# Antibody Fv mutants against a DUF1971 protein

The target is a bacterial DUF1971 domain-containing protein.

Target sequence: MPLNLTAYQKTPVFTQETIPKVLLHRHTTKEGSWGKISIISGQLCYRILTDPPEEYWLTPDSPGIVEPQVPHQVESLDPVEFYVEFYHEAES

Starting Fv, with heavy (HC) and light (LC) chains each numbered sequentially: VH: QVQLVQSGAEVKKPGSSVKVSCKASGGTFSYFVIHWVRQAPGQGLEYLGYIYPKYGKTNYNEKFKGRVTITADKSTSTAYMELSSLRSEDTAVYYCAREDRLKPNSSFDYWGQGTMVTVSS VL: DVVMTQSPLSLPVTLGQPASISCRSSQSLLHVIDGNPLYWFQQRPGQSPRRLIYKASNRDSGVPDRFSGSGSGTDFTLKISRVEAEDVGVYYCMQDGHSPPTFGQGTKLEIK

The predicted pose of the binder on its target:
């Protein structure tokens, strides 16, 4: 994750019951936008939709980094609490 | 070429069970959330529940008080809905509908042709 | 459960005239990420439901542009600018922002 990013938005905390549908389906961040997925408790599957797909199980000690315009989704099988922070490059 | 093909009509007696199948094609079945919805004659649509085959995860409408069981067989790309302890009120057309987790905005985007289940003594 | 209330329940329309169907939810559907997860379905006589509109206002591929959806939060509308004979059927709204998904009662569109 680049060092010159500026946080601009933070979501509410989501649970396995409140994960937005958009995040459960294939999607991307906006151009120039990075995401950081932070797990408070439990674990969350972060899937990068390459061929074949790459899966990462996120935990409180292992946050997820979403690069701009990379197709991905998240899934939960078990209780989880997490939130997402969005960043963009600082303007010069 | 997305297709959901359901099993044929059934006539059942009260107290028995019915199992309706839904064969889905046109994508990767393990990522198809399969929803089940029913419609009594002349009535509106009523949600029953879903299965997500990748993990075997199910969710049921509480209204059915454990009478509904939804399963899937990934090897045949087929979902099943079983309704037990049948009553005359369960007479309806039963539909399956798809949500493809690998597509944006795919909730209920394709429906099966429906299966008529008639419960009578 | 979120209650979806449609009006009118019966809608007789003269061919070529506009039609408008209202759908109201008992709780706001507006979501910071999902927008408005509100859907419109058409069920022609003897057929399965067909999705027309997703996320309140987005028309599915192959749906004629005389169909449009609008609204946000709790109040949503499906409009048909000029009704054709093939539009006869029952129209349902549905929400899937709150578990479980719930449907409106349906609006039967008829040609008078």
């Amino acid at each position: 994750m680049p060092l010159n990013l500026t946080a601009y938005q933070k979501t509410p905390v989501f649970t396995q019951e409140t994960i937005p549908k958009v995040l459960l389906h294939r999607h991307t961040t906006k151009e120039g936008s990075w995401g950081k997925i932070s797990i408070i408790s439990g674990q969350l599957c972060y899937r990068i939709l390459t061929d074949p797909p790459e899966e990462y199980w996120l935990t409180p000690d292992s946050p997820g980094i979403v690069e701009p315009q990379v197709p991905h989704q998240v899934e939960s099988l078990d209780p989880v609490e997490f939130y997402v922070e969005f960043y963009h490059e600082a303007e010069s | 070429q997305v297709q959901l093909v359901q099993s044929g009509a059934e006539v059942k007696k009260p107290g028995s069970s019915v199992k309706v199948s839904c064969k889905a094609s046109g994508g990767t079945f393990s990522y198809f959330v399969i929803h089940w919805v029913r419609q009594a004659p002349g009535q509106g649509l009523e949600y029953l529940g879903y299965i997500y085959p990748k993990y075997g995860k199910t969710n049921y409408n509480e209204k059915f008080k454990g009478r509904v069981t939804i399963t899937a067989d990934k090897s045949t790309s087929t979902a099943y809905m079983e309704l037990s302890s049948l009553r005359s009120e369960d007479t309806a057309v039963y539909y399956c509908a798809r949500e493809d987790r690998l597509k944006p905005n795919s909730s209920f985007d394709y429906w099966g042709q429906g299966t008529m289940v008639t419960v009578s003594s | 459960d979120v209650v979806m209330t449609q009006s009118p329940l019966s809608l007789p329309v003269t061919l070529g005239q506009p039609a408008s169907i209202s759908c109201r939810s008992s709780q706001s559907l507006l979501h910071v990420i999902d927008g408005n997860p509100l859907y419109w379905f058409q069920q022609r006589p003897g057929q399965s439901p067909r999705r027309l509109i997703y996320k309140a206002s987005n028309r599915d591929s192959g749906v004629p542009d005389r169909f449009s959806g609008s609204g946000s939060g709790t109040d949503f509308t499906l409009k048909i600018s000029r009704v054709e004979a093939e539009d006869v059927g029952v129209y349902y709204c549905m929400q899937d922002g709150h578990s479980p998904p719930t449907f409106g009662q349906g609006t039967k569109l008829e040609i008078k």

All structures and outcomes here reflect a model's prediction of the interface, and none is a laboratory measurement.

## 1. HC E99Q

HC E99, in CDR-H3, hydrogen-bonds to target H25 and packs against it. With HC E99Q, the Fv is a far poorer predicted binder, and the starting sequence remains the working design. The mutant cannot be placed reliably on the target. Glutamine is nearly the same size as glutamate, so the carboxylate itself probably matters.

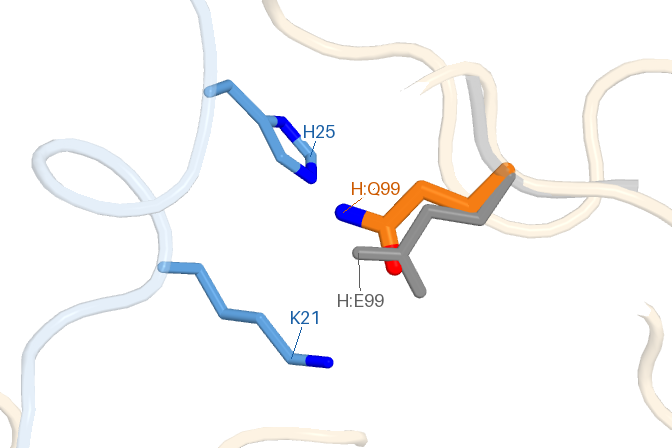
HC E99Q laid onto the earlier pose near target K21 and H25, with the old side chain gray, the new one orange and target residues blue. Only one of the repeated predictions is pictured each time, with dashes for its possible hydrogen bonds; some don't hold up in repeat predictions, and the text doesn't count them.

## 2. HC S107D

HC S107D replaces a CDR-H3 serine that only grazes target H25. The mutant is superior by the score and becomes the working design. The aspartate forms a salt bridge with target K21, and this charge pairing likely explains the gain. Elsewhere, LC D96 now packs against the same lysine, and HC Y31 hydrogen-bonds to target R47.

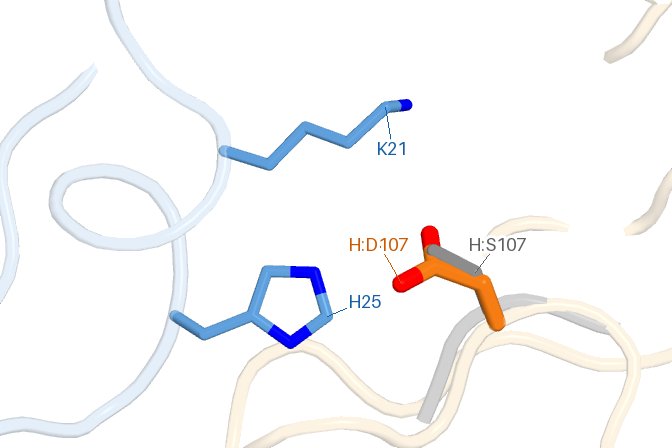
HC S107D with target K21 and H25.

## 3. HC Y52Q

In CDR-H2, HC Y52 rests against target E75 and hydrogen-bonds to it. HC Y52Q leaves the score essentially unchanged and is not kept. Glutamine preserves the hydrogen bond without the packing, suggesting that the ring is dispensable here.

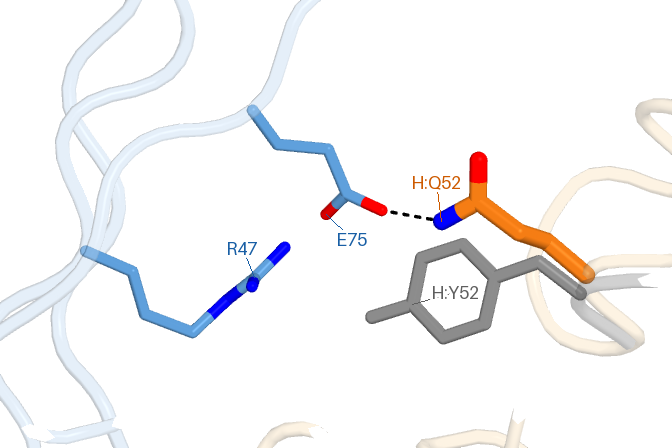
HC Y52Q with target R47 and E75.

## 4. HC K54Y, HC S106Y, LC D34V

HC K54 forms a salt bridge with target E55 and lies against target R47, while HC S106 brushes target H25. LC D34, in CDR-L1, hydrogen-bonds to the target backbone at K21 and V22. The triple mutant is far inferior by the score and is discarded. Its placement is too uncertain for contacts to be read. Lost polar bonds or crowding by the tyrosines could each be responsible.

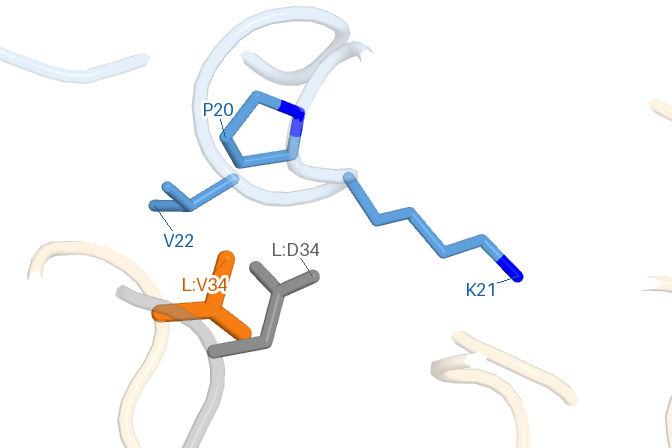
LC D34V with target P20, K21 and V22.

## 5. HC Y55I, HC P104D, HC D107Y

HC Y55 hydrogen-bonds to target R47 and E75, HC P104 skims target H25 and R26, and HC D107 pairs with target K21. Mutating all three gives a comparable predicted binder, so the working design stands. HC I55 keeps the tyrosine's packing against target E75 and L77, HC D104 makes no stable contact, and HC Y107 lies against target K21. New packing may offset the lost polar bonds.

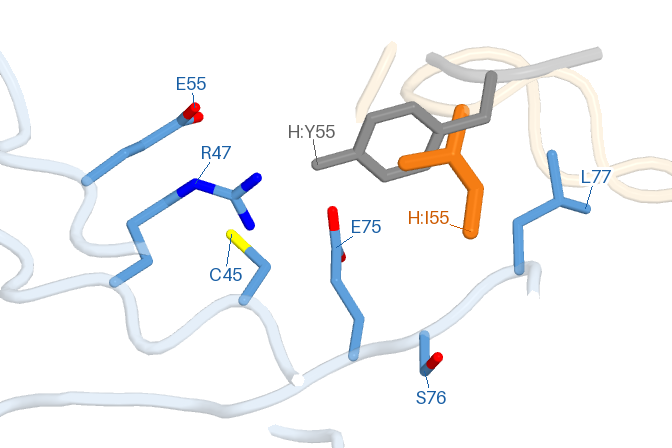
HC Y55I with target R47, E75 and L77.

## 6. HC K54R, HC D107S

HC K54 and HC D107 form salt bridges with target E55 and K21, respectively. The double mutant is a poorer predicted binder and is dropped. HC R54 bridges to both target E55 and E75, though it stays near the positive target R47, while HC S107 hardly reaches the target. Undoing mutant 2 is the likeliest cause, but the arginine's effect is not isolated.

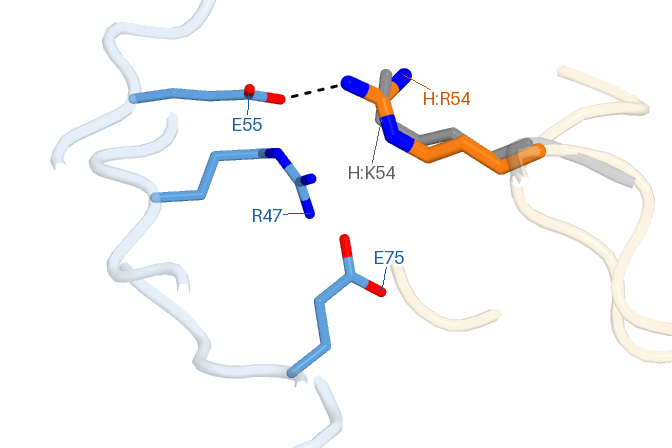
HC K54R with target R47, E55 and E75.

## 7. HC Y55D, HC S106A, LC I33M

HC Y55 contacts target R47, E75 and L77, HC S106 lightly touches target H25, and LC I33 sits against target P20 and V22. Together, the mutations give a better predicted binder, and all three are carried forward.

LC M33 extends the packing to target F14 and L23, as suits a long, flexible, nonpolar side chain. HC A106 stays marginal, HC D55 puts a negative charge beside target E75, and HC E99 gains a salt bridge to target K21. Methionine is a plausible contributor, but the credit cannot be divided.

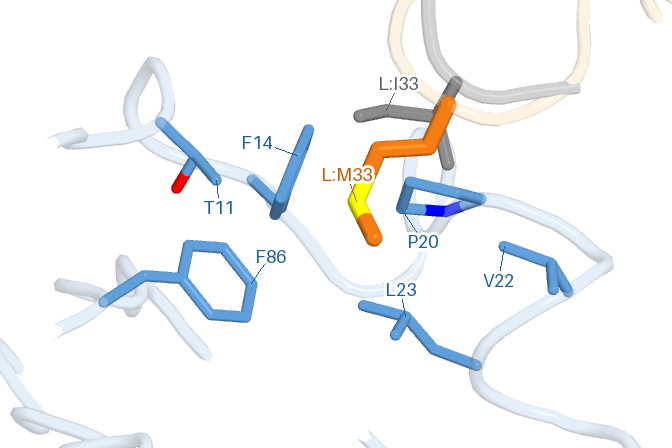
LC I33M with target F14, P20, V22 and L23.

## 8. LC M33L

LC M33 covers target F14, P20, V22 and L23. The LC M33L mutant is level by the score, and methionine stays. Leucine exchanges target V22 for F86 and keeps the other contacts, so this hydrophobic patch appears to accept either side chain.

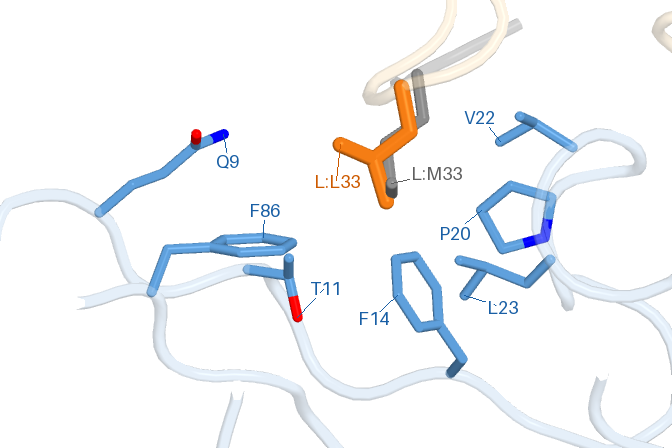
LC M33L with target F14, P20, V22, L23 and F86.

## 9. HC D55E, HC D100N, HC L102F

HC D55 sits near target E75, HC D100 has a backbone hydrogen bond with target H25, and HC L102 touches target L49. This mutant is inferior by the score and is set aside. HC E55 packs against target L77 and the like-charged E75, HC N100 loses the hydrogen bond, and HC F102 still meets target L49. Repulsion and a looser hold on the histidine are both possible causes.

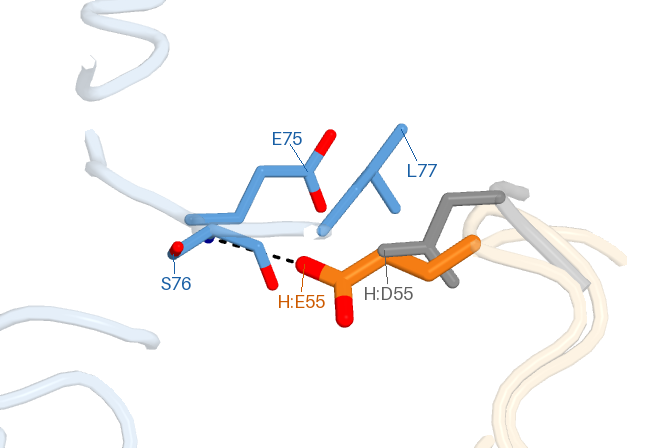
HC D55E with target E75, S76 and L77.

## 10. HC D107L

HC D107L puts a nonpolar side chain in place of the aspartate paired with target K21. The result is a poorer predicted binder, and aspartate is retained. Leucine finds no stable contact, and HC E99 also loses its salt bridge to that lysine. Taken with the serine and tyrosine variants, this suggests that the position helps when it engages target K21.

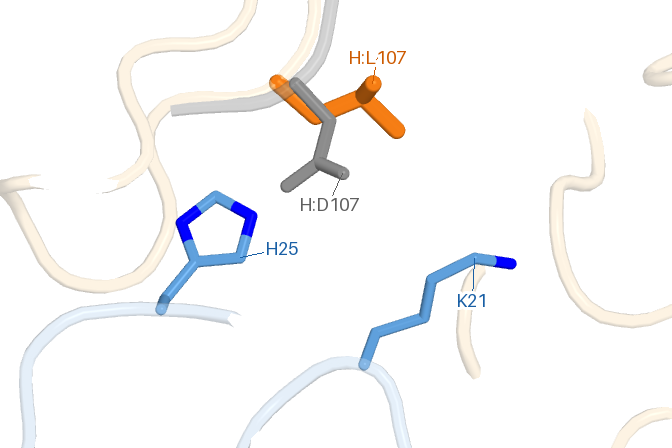
HC D107L with target K21 and H25.

## 11. HC D55Y, LC P37Y

HC D55 faces the acidic target E75, while LC P37, in CDR-L1, has no lasting target contact. The pair of mutations is superior by the score and enters the working design.

The restored HC Y55 hydrogen-bonds to target R47 and E75 and packs against target L77. LC Y37 lies along target K21 and bonds to its backbone, while HC E99 and HC D107 lose their salt bridges to it. Both relief of repulsion and the new lysine contact may contribute.

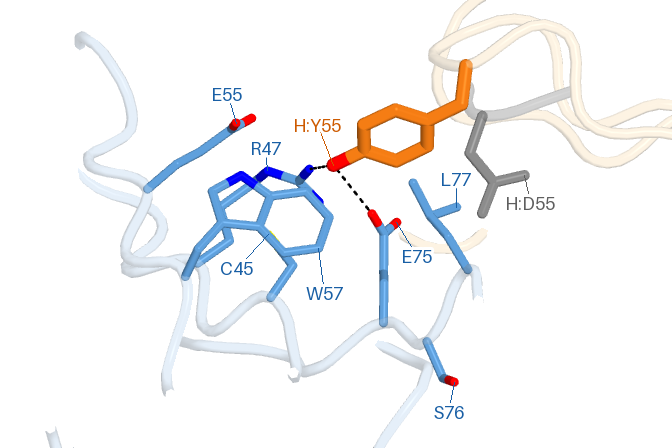
HC D55Y with target R47, E75 and L77.

## 12. HC Y31P, HC Y52F

HC Y31, in CDR-H1, packs against and hydrogen-bonds to target R47, and HC Y52 does the same with target E75. Predicted binding is about equal after the two mutations, and neither is adopted. HC P31 has no stable contact, HC F52 keeps only the packing, and HC Y55 loses its hydrogen bonds. A new salt bridge from HC K57 to target E75 may compensate.

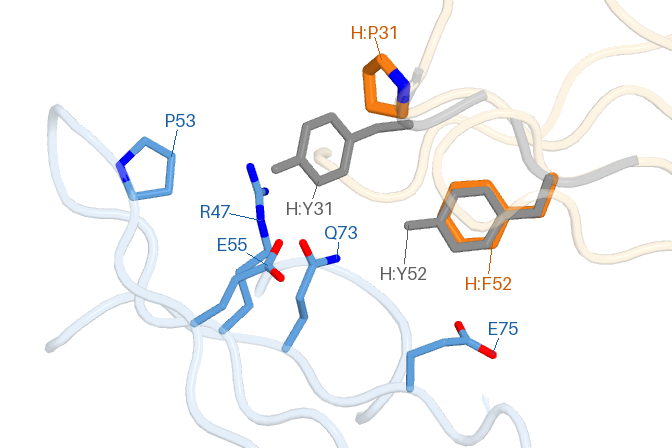
HC Y31P and HC Y52F with target R47 and E75.

## 13. HC K54Y, HC E99N, LC Y37D

HC K54 pairs with target E55, HC E99 bonds to target H25, and LC Y37 holds target K21. By the score, the mutant is inferior, leaving the working design in place. HC Y54 hydrogen-bonds to target R47 and E55, and LC D37 forms a salt bridge with target K21, but the shorter HC N99 loses the histidine. That loss would fit mutant 1, although the other mutations may share the cost.

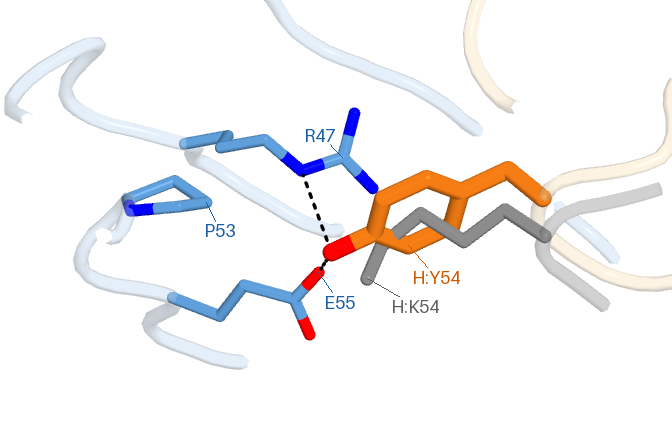
HC K54Y with target R47, P53 and E55.

## 14. HC K103E, HC D107K, LC Y39R

HC K103 has a backbone hydrogen bond with target H25, while HC D107 and LC Y39 lie at the fringe of target K21. The mutant is a far poorer predicted binder and is rejected. HC E103 loses the hydrogen bond, and neither new basic residue makes a stable contact. These modest contact changes hardly explain so large a drop, but added positive charge near target K21 might.

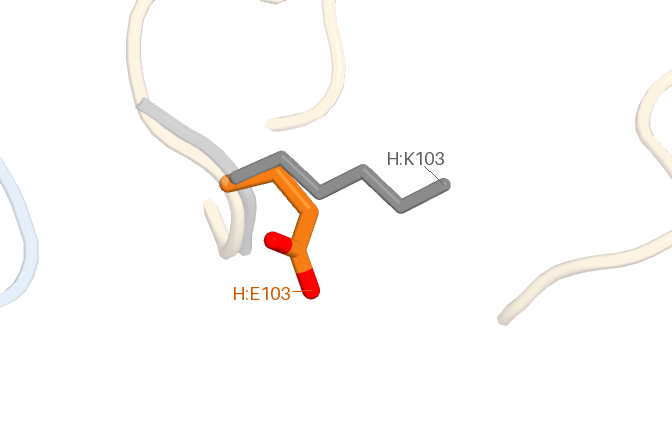
HC K103E, with the old binder laid onto the new pose and no target residue near enough to draw.

## 15. HC P104H, LC H31V, LC D96R

HC P104 grazes target H25 and R26, and LC H31 touches target P20 and bonds to the backbone of target T18. LC D96, in CDR-L3, holds target K21 through a salt bridge, packing and a backbone hydrogen bond. This combination is far inferior by the score and is not kept.

HC H104 packs against target R26 and LC V31 against target K21, but LC R96 makes no stable contact, and the HC contacts around target R47 rearrange. Charge reversal beside the lysine is a likely cause, though it is not tested alone.

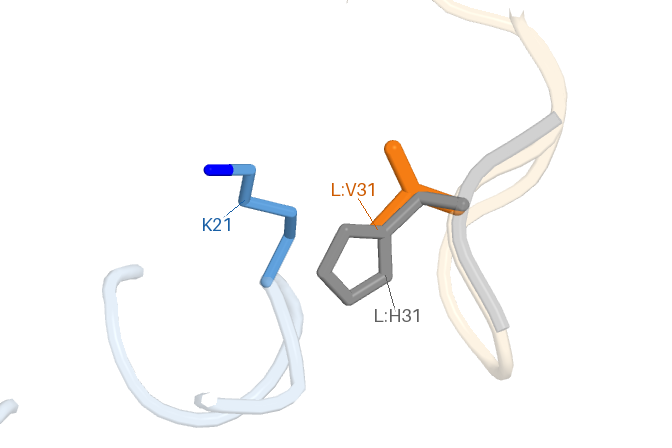
LC H31V near target K21, with the old binder laid onto the new pose.

## The final design and what the target favors

Mutant 11 is the best design overall, a far better predicted binder than the start, with a confidently modelled interface. Its net mutations are HC S106A, HC S107D, LC I33M and LC P37Y.

Final sequence: VH: QVQLVQSGAEVKKPGSSVKVSCKASGGTFSYFVIHWVRQAPGQGLEYLGYIYPKYGKTNYNEKFKGRVTITADKSTSTAYMELSSLRSEDTAVYYCAREDRLKPNADFDYWGQGTMVTVSS VL: DVVMTQSPLSLPVTLGQPASISCRSSQSLLHVMDGNYLYWFQQRPGQSPRRLIYKASNRDSGVPDRFSGSGSGTDFTLKISRVEAEDVGVYYCMQDGHSPPTFGQGTKLEIK

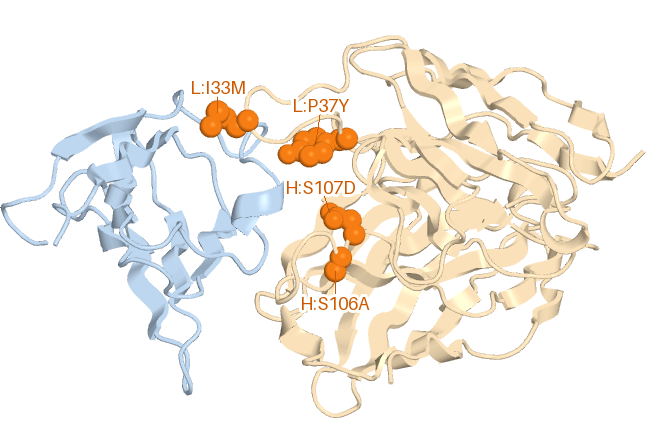
The final complex, with the target pale blue, the binder pale orange and side chains that differ from the start as orange spheres.

The predictions favor an acidic and aromatic setting for target K21. LC D96 supplies the salt bridge, LC D34 and LC Y37 bond to the target backbone, and HC D107 remains nearby. At target H25 they favor glutamate at HC 99, supported by backbone hydrogen bonds from CDR-H3. The patch around target F14 and P20 suits a nonpolar side chain at LC 33, either methionine or leucine.

The target surface formed by R47, E55, E75 and L77 appears more permissive. HC K54 provides a salt bridge there, and tyrosines at HC 31, 52 and 55 provide packing and hydrogen bonds, yet each tyrosine is replaced in some mutant without a net cost.

The predictions argue most directly against a neutral amide at HC 99 and against leucine or serine at HC 107. Less directly, through combined mutations, they discourage removing the aspartate at LC 34 or placing basic residues around target K21.